Q: The target is an ABM domain-containing protein from Pseudomonadota: MTLKLIAEDFIQPEHLNAVLPLYQELVEKTRSESGCIAYDLYHDHKQKGHFVFIEEWMSREALDLHVQSEHFQRLVPLIDQYQIQAGRFTHLHRFEVLLSNKE

The starting binder is a nanobody: QVQLVESGGGMVQPGGSLRLSCAASGFQDDIDMTSWVRRAPGKGPEWVSTIFSEEDYTNYADSVKGRFTISRDNAKNTLYLQMNSLKPEDTALYYCAAIDEYRKRFHWGQGTQVTVSS

This is the structural model for those sequences.
């Protein structure tokens, strides 16, 4: 089954201009990975610098290849230099499906 | 707790060599990714190199390929950056970074200064 992830970053608001091009490249190159089903970035309009990725990967192996990619290795540490606090990952398969619109 | 301590920086003339070390403690990752990032005076951060402990997979920025070698001693939990043929543009504060798989975040050292000047 696919892996679904929510990832959150908390970027220093004064550095958004430096970070946004890094995010743009990360999203573009990540979406080109064959194992990437979805990779969408959202900015919290009520909290400047709070970003959320909503991600779907074909498998754990696909996610491992993403972490090993040149763009991850280069861009993610650069983005992390601008974080206020540690980001968060949530693997949705850790949670029991309670309500679903699946067939 | 994860701690990273860099050492080995200093002053060197162009064409010289330095070896940076990063002593790590507290890592228990399934995927052990570690990196060097540098900040030159007046510039933002620049990625230098990454190593995965498994199979010695390494990647380098184009500006350092052929001159820098990243390595790791798993017994000592220490990351190294061998820098040869140093140039004035390599002058920077060099940070090591490591990802904690349980929290999916980077941990950073305080950096070690490398200065290349004639």

Where do they meet?

A: Mostly along the target's helical surface from Val67 to Tyr82, numbering each chain sequentially rather than by an antibody scheme. The binder's framework residues Arg39, Pro45, Trp47 and Trp108 lie against it, along with side chains from all three CDR loops. The structures and binding effects here are all computed, not measured.

Q: With that design as the template, what verdict would you give the binder replacements T50S and R103K?

A: Neutral; predicted binding is flat, and the template stays. In CDR2, Ser50 rests against target Gln73 as threonine does, suggesting that the methyl group is dispensable. At CDR3 position 103, neither arginine nor lysine makes lasting contact.

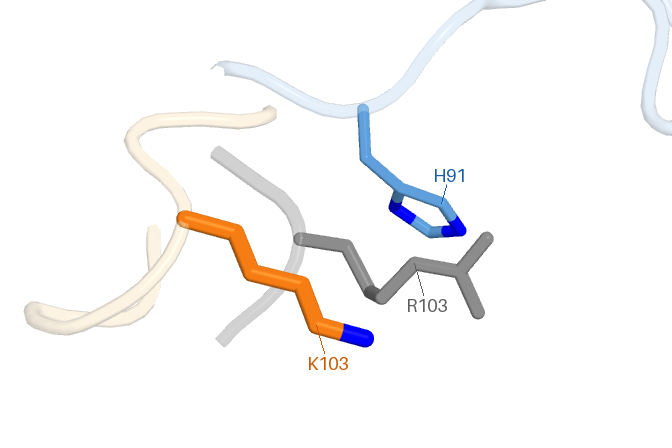
R103K near target His91, with the old side chain in gray, the new one in orange and the target in blue. Each close-up shows one of several predicted models, with close polar atoms joined by dashes; the text follows the consensus of the predictions, so the two can differ.

Q: Is the candidate with I31Y, T50L and N59Q an upgrade?

A: No, a predicted downgrade, so it is dropped. In the template, CDR1's Ile31 has no steady partner, while Thr50 and Asn59 in CDR2 both meet target Gln73, Asn59 through a hydrogen bond. Longer side chains might crowd that glutamine, but the candidate cannot be placed reliably enough to tell.

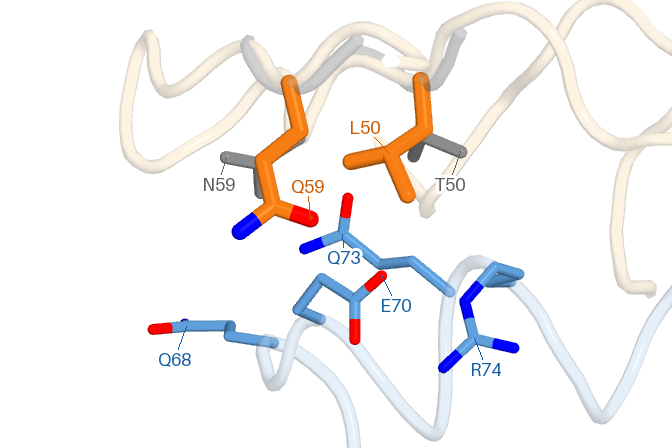
N59Q and T50L laid onto the template's pose, with target Gln68, Glu70, Gln73 and Arg74.

Q: Would R105S with F106V be expected to raise or lower binding?

A: Lower it, most likely, and neither is kept. The template's CDR3 sets Arg105 against target Ala86, and Phe106 against target Val76, Pro77 and Asp80. Shortening both plausibly sacrifices that packing, although the candidate's pose is uncertain.

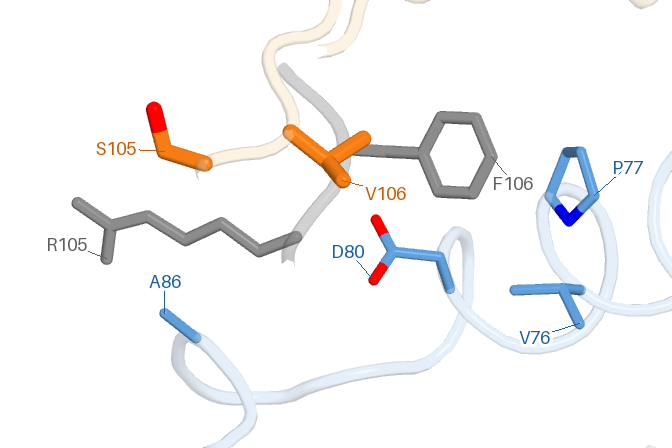
F106V and R105S laid onto the template's pose, with target Val76, Pro77, Asp80 and Ala86.

Q: How do M33A and F52L affect recognition of the target?

A: Predicted recognition improves, and this becomes the template. In CDR1, Ala33 gives up methionine's contact with target Phe72. In CDR2, Leu52 keeps target Gln68 but loses the ring's contacts with Val67 and Gln73. Meanwhile binder Ile99 reaches target Phe72, and binder Tyr102 hydrogen-bonds to target Arg60, so the smaller side chains may let CDR3 settle closer.

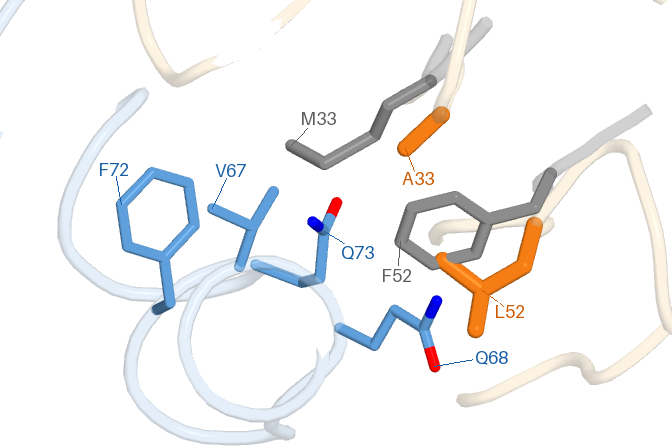
F52L and M33A beside target Val67, Gln68, Phe72 and Gln73.

Q: What is the verdict on A33G with I99L?

A: Favourable; computed binding goes up, and both carry forward. Gly33 grazes target Gln73, where alanine has no steady contact. In CDR3, Leu99 trades isoleucine's packing against target Phe72 for light contact with Val67, Phe72 and Gln73, and binder Tyr102 lets go of target Arg60. These contacts do not explain the gain.

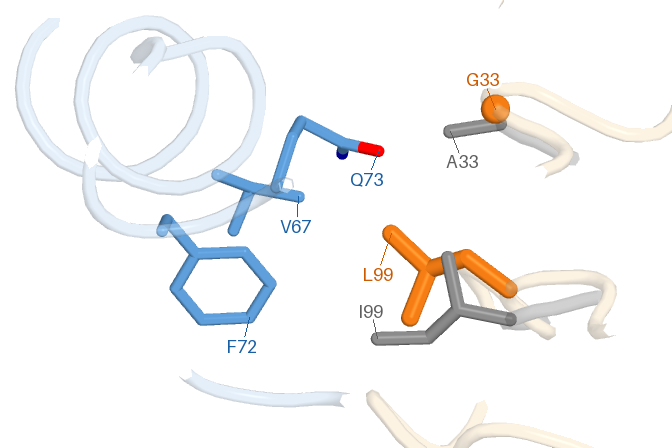
I99L and A33G beside target Val67, Phe72 and Gln73.

Q: Do S35D, E101K and F106W make an upgrade?

A: No, a large predicted downgrade, and the template stands. There, Ser35 in CDR1 brushes target Gln73, Glu101 in CDR3 brushes target Arg60, and Phe106 covers target Phe72, Val76 and Pro77. The candidate has no dependable pose. A buried aspartate, a lysine facing arginine or an oversized ring could each be responsible.

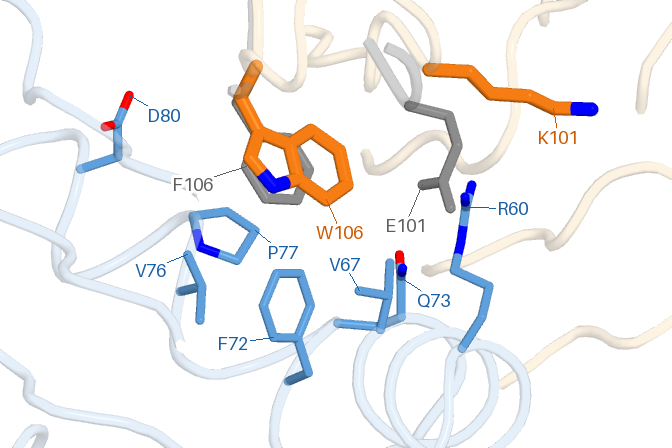
F106W and E101K laid onto the template's pose, with target Arg60, Phe72, Val76 and Pro77.

Q: Should G33N, S35L and F106I raise or lower binding?

A: Lower it, most likely, so they are set aside. Asn33, like glycine, only skims the target, while Leu35 gains packing against target Pro77. Ile106 meets target Val76, Pro77 and Asp80 but misses Phe72, and binder Lys104 loses target Phe89. Those lost contacts with aromatic rings may outweigh the gains.

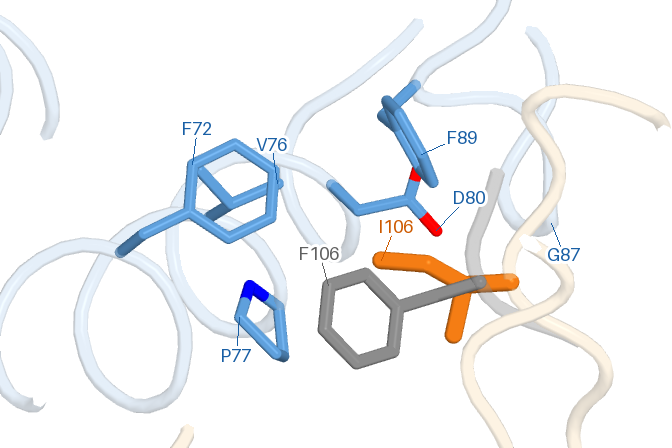
F106I among target Phe72, Val76, Pro77 and Asp80.

Q: Could you help me understand the effect of R103T and K104F on recognition?

A: Recognition is predicted to improve, giving a new template. Binder position 103 just brushes target Phe89 either way. Lys104 lies against that ring but holds its positive charge near target Arg60. Phe104 keeps the packing, removes the likely repulsion and adds target Val67, while binder Arg105 picks up target Gly87. An uncharged ring seems to suit this patch, though the two replacements are not separated.

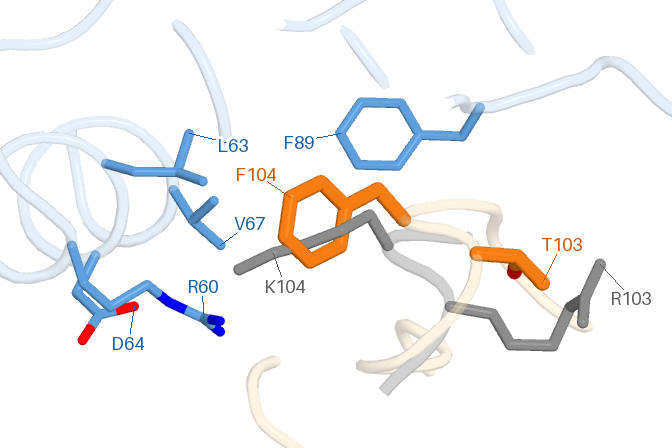
K104F and R103T near target Arg60, Leu63, Val67 and Phe89.

Q: Is L52W with L99I an upgrade?

A: No, a computed downgrade, so both leucines stay. Trp52 adds target Val67 to the Gln68 and Gln73 contacts that leucine now makes, and either residue at binder position 99 lies against target Phe72. Binder Tyr102 also gains a backbone hydrogen bond to target His91, and binder Trp108 presses on target Asp80. The added contacts leave the decline unexplained.

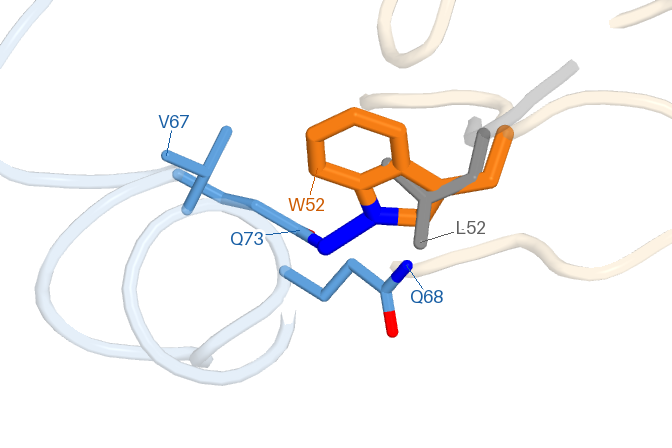
L52W beside target Val67, Gln68 and Gln73.

Q: Relative to the template, would T34M and E54S raise or lower binding?

A: Raise it, the predictions say, and both join the template. Neither position 34 in CDR1 nor 54 in CDR2 steadily touches the target, before or after, and binder Arg105 loses target Gly87. Any benefit is presumably indirect, perhaps through loop shape or charge.

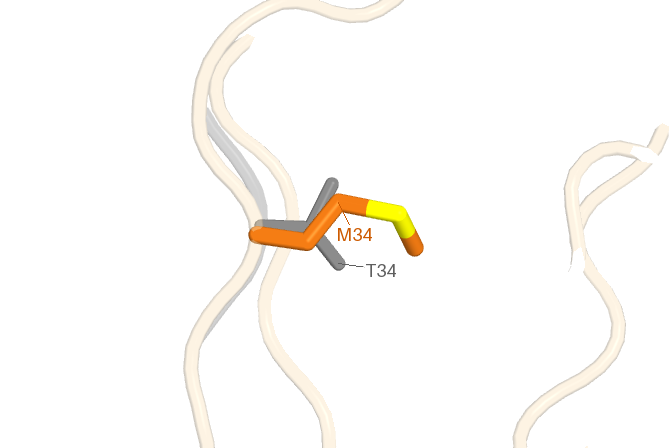
T34M, with no target residue close enough to be drawn.

Q: What verdict would you give L99I with F106H?

A: Strongly unfavourable; predicted binding falls a long way, and the template is unchanged. Ile99 keeps leucine's contact with target Phe72. His106 retains target Val76 and Pro77 and hydrogen-bonds to Asp80, but leaves Phe72. Elsewhere, binder Tyr102 bonds to target His91, and binder Arg105 swaps target Ala86 for a salt bridge with Asp9. Binder Leu52 loses target Gln73, and binder Trp108 loses its bond to target Asp80. The new polar contacts apparently cannot repay these losses.

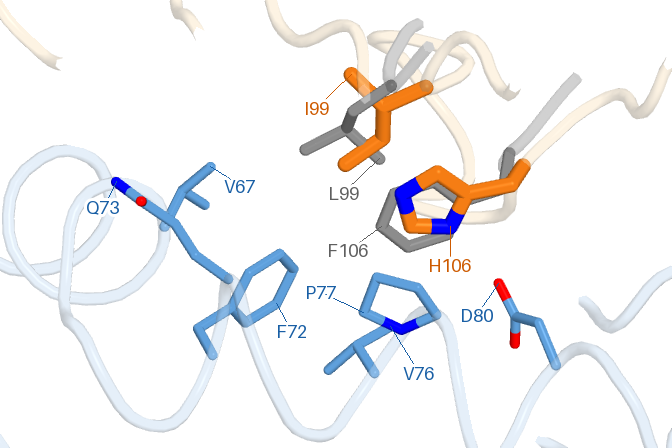
F106H and L99I near target Phe72, Val76, Pro77 and Asp80.

Q: Is Y57S with E101S an upgrade?

A: No, more of a predicted sidegrade, and it is not adopted. In CDR2, Ser57 loses tyrosine's faint contact with target Glu70. Ser101 grazes target Arg60, where glutamate now has no steady partner, and binder Arg105 slips off target Ala86. Both replaced positions seem peripheral.

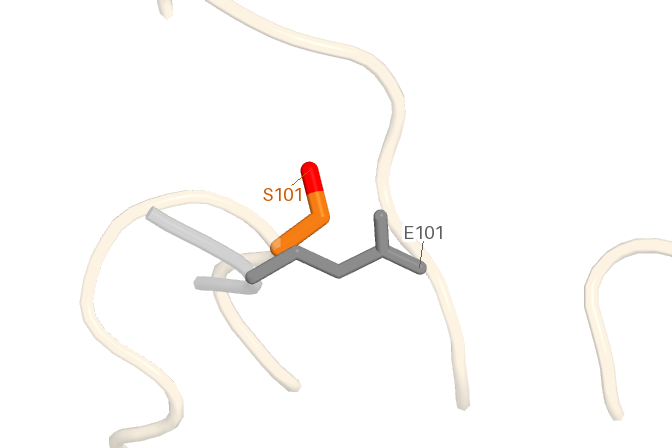
E101S, with no target residue near enough to show.

Q: Which way would G33A and Y57N move binding?

A: Down, most likely, so the template holds. Ala33 loses glycine's light touch on target Gln73, Asn57 skims that glutamine instead of target Glu70, and binder Asn59 gains a hydrogen bond to target Gln73. Nothing in these small shifts clearly accounts for the predicted drop.

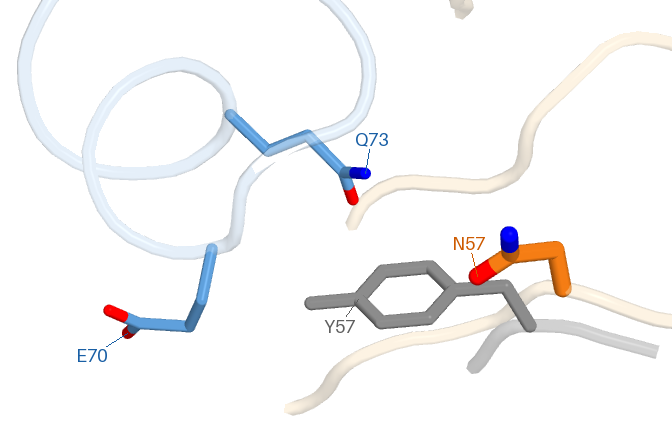
Y57N near target Glu70 and Gln73.

Q: What happens to recognition with G33R, N59H and L99N?

A: Predicted recognition suffers badly, and none is kept. In the template, Gly33 and Asn59 lightly touch target Gln73 and Glu70 respectively, while Leu99 rests on target Phe72. Putting a charge and a polar amide near that nonpolar ring could be costly, but there is no trustworthy pose to confirm it.

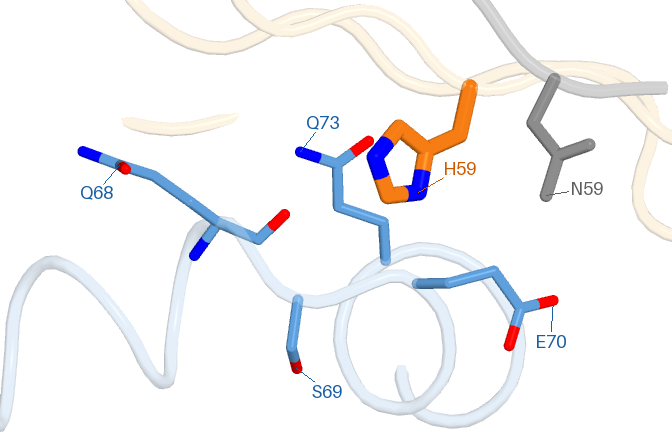
N59H near target Gln68, Ser69, Glu70 and Gln73.

Q: How would you judge Y57S with F104Y?

A: Neutral; modelled binding is level, and the template stays. Ser57 again drops the marginal contact with target Glu70. Tyr104 keeps the ring's contacts with target Val67 and Phe89, exchanging Leu63 for His91, so this patch appears to tolerate a hydroxyl.

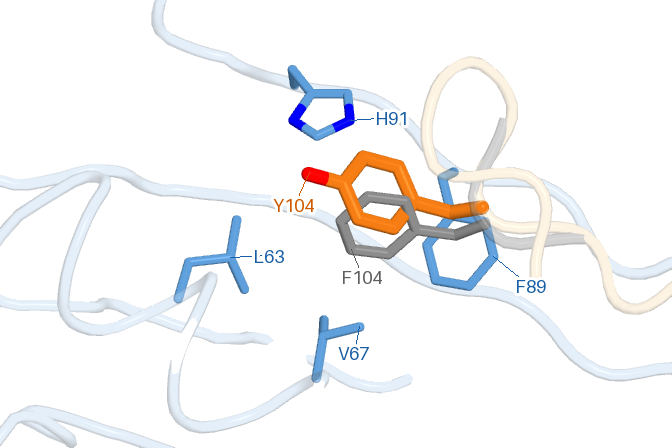
F104Y among target Leu63, Val67, Phe89 and His91.

Q: Would G33A with F106Y be an upgrade?

A: No, an expected downgrade, and it is discarded. Ala33 again loses the slight contact with target Gln73, which binder Leu52 also leaves. Tyr106 holds target Val76, Pro77 and Asp80, but both it and binder Leu99 come away from target Phe72. Uncovering that ring may be the cost, though alanine could share the blame.

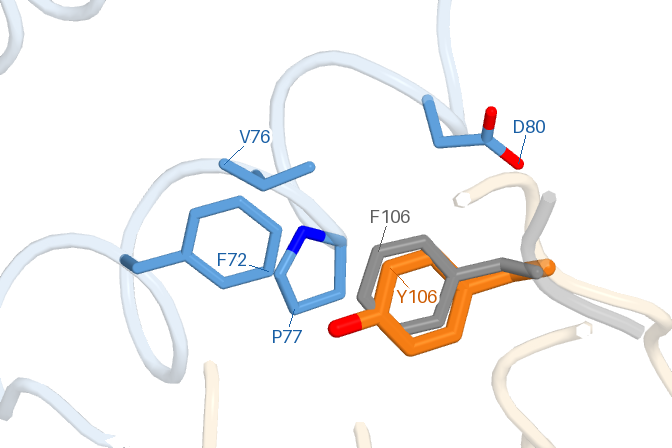
F106Y beside target Phe72, Val76, Pro77 and Asp80.

Q: Would D32R, G33M and Y102E be expected to raise or lower binding?

A: Raise it, most likely, and this candidate becomes the template. In CDR1, Asp32 only grazes target Gln68, whereas Arg32 forms a salt bridge with target Asp64 and lies along Val67 and Gln68. Met33 covers target Val67, Phe72 and Gln73, much more than glycine reaches. Glu102 skims target Leu92 and Arg94, where tyrosine has no lasting contact.

Binder Trp47 and Asn59 gain hydrogen bonds to target Gln73, and binder Arg105 pairs with target Asp9 instead of touching Ala86. Binder Leu52 and Phe104 lose target Gln73 and Phe89 respectively. Charge pairing and fuller packing plausibly help, but Met33's earlier removal also comes with a predicted gain, so its value may depend on its neighbours.

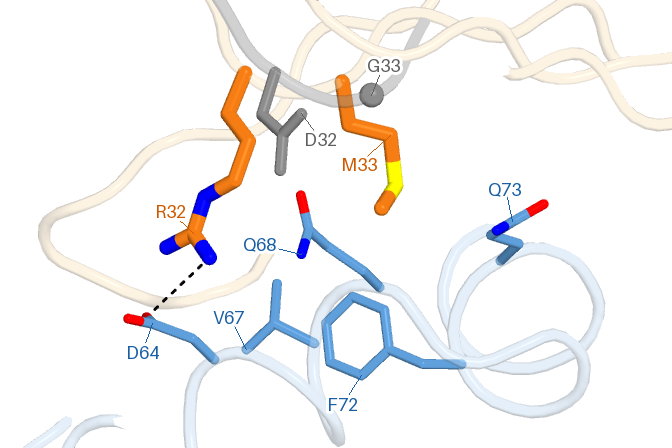
G33M and D32R beside target Asp64, Val67, Gln68, Phe72 and Gln73.

Q: How does recognition respond to T50I and N59D?

A: It is predicted to suffer, so neither carries forward. Ile50 meets target Gln73 as threonine does, but Asp59 loses asparagine's hydrogen bond to it, perhaps because a carboxylate cannot donate one. Binder Met33 also shifts from target Phe72 to Gln68. New packing by binder Val37 and Arg39 against target Gln81 seems not to compensate.

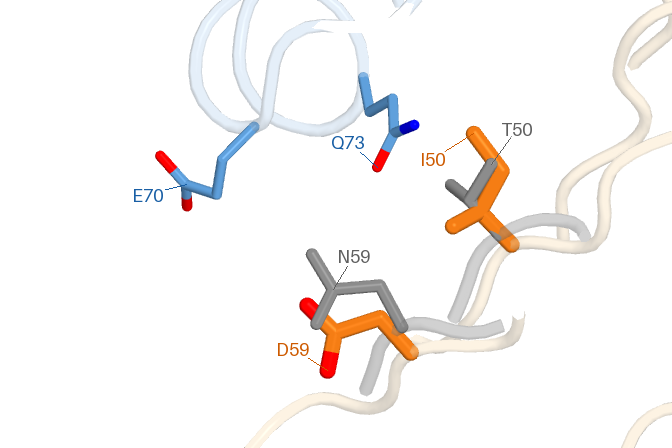
T50I and N59D near target Glu70 and Gln73.

Q: What is your verdict on T103L with F104Y?

A: Neutral; computed binding is about the same, and the template remains. Binder position 103 stays marginal, brushing target Gly87 and Phe89 instead of Leu92. Tyr104 keeps target Leu63 and Val67, trades Leu92 for Phe89 and His91, and hydrogen-bonds to target Arg60. That bond may only repay the cost of taking its partners out of water.

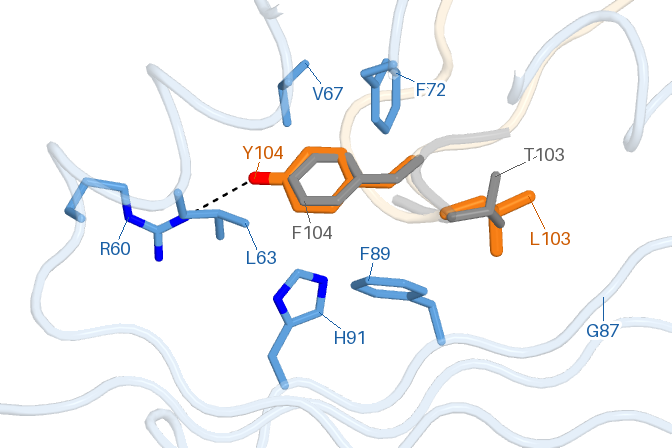
F104Y and T103L near target Arg60, Leu63, Val67, Phe89 and His91.

Q: Which design comes out best overall?

A: The template carrying D32R, T34M, F52L, E54S, I99L, Y102E, R103T and K104F, with position 33 back at methionine: QVQLVESGGGMVQPGGSLRLSCAASGFQDDIRMMSWVRRAPGKGPEWVSTILSSEDYTNYADSVKGRFTISRDNAKNTLYLQMNSLKPEDTALYYCAALDEETFRFHWGQGTQVTVSS

Its predicted binding is far better than the starting design's, and its interface is modelled with confidence.

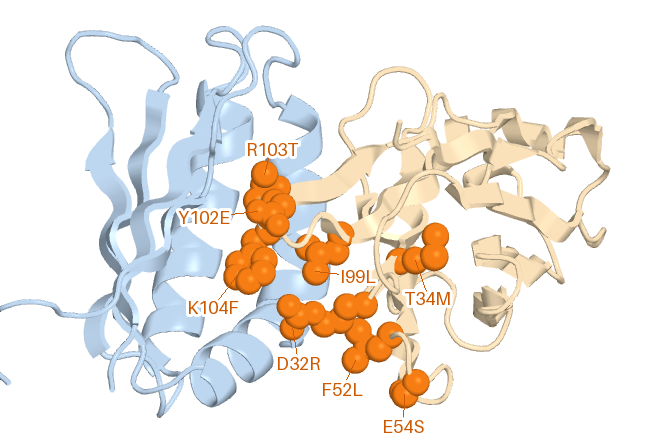
The final complex, with the target in pale blue, the binder in pale orange and side chains that differ from the start as orange spheres.

Q: What does this target want from a binder?

A: The predictions favour nonpolar cover over target Val67, Phe72, Val76 and Pro77, supplied by binder Met33, Leu99, Phe104 and Phe106. Position 104 accepts either phenylalanine or tyrosine. Every candidate that replaces Phe106 fares worse, though each carries other replacements too.

Around that core, they favour matched polar partners: binder Arg32 and Arg105 opposite target Asp64 and Asp9, and the amide of binder Asn59 at target Gln73. The binder's unchanged Arg39, Pro45, Trp47 and Trp108 supply framework packing and hydrogen bonds between target Gln73 and Tyr82.

They argue against tryptophan at binder position 52, asparagine at 99 and aspartate at 59, at least in the combinations seen, and against giving up packing on target Phe72 in exchange for extra hydrogen bonds.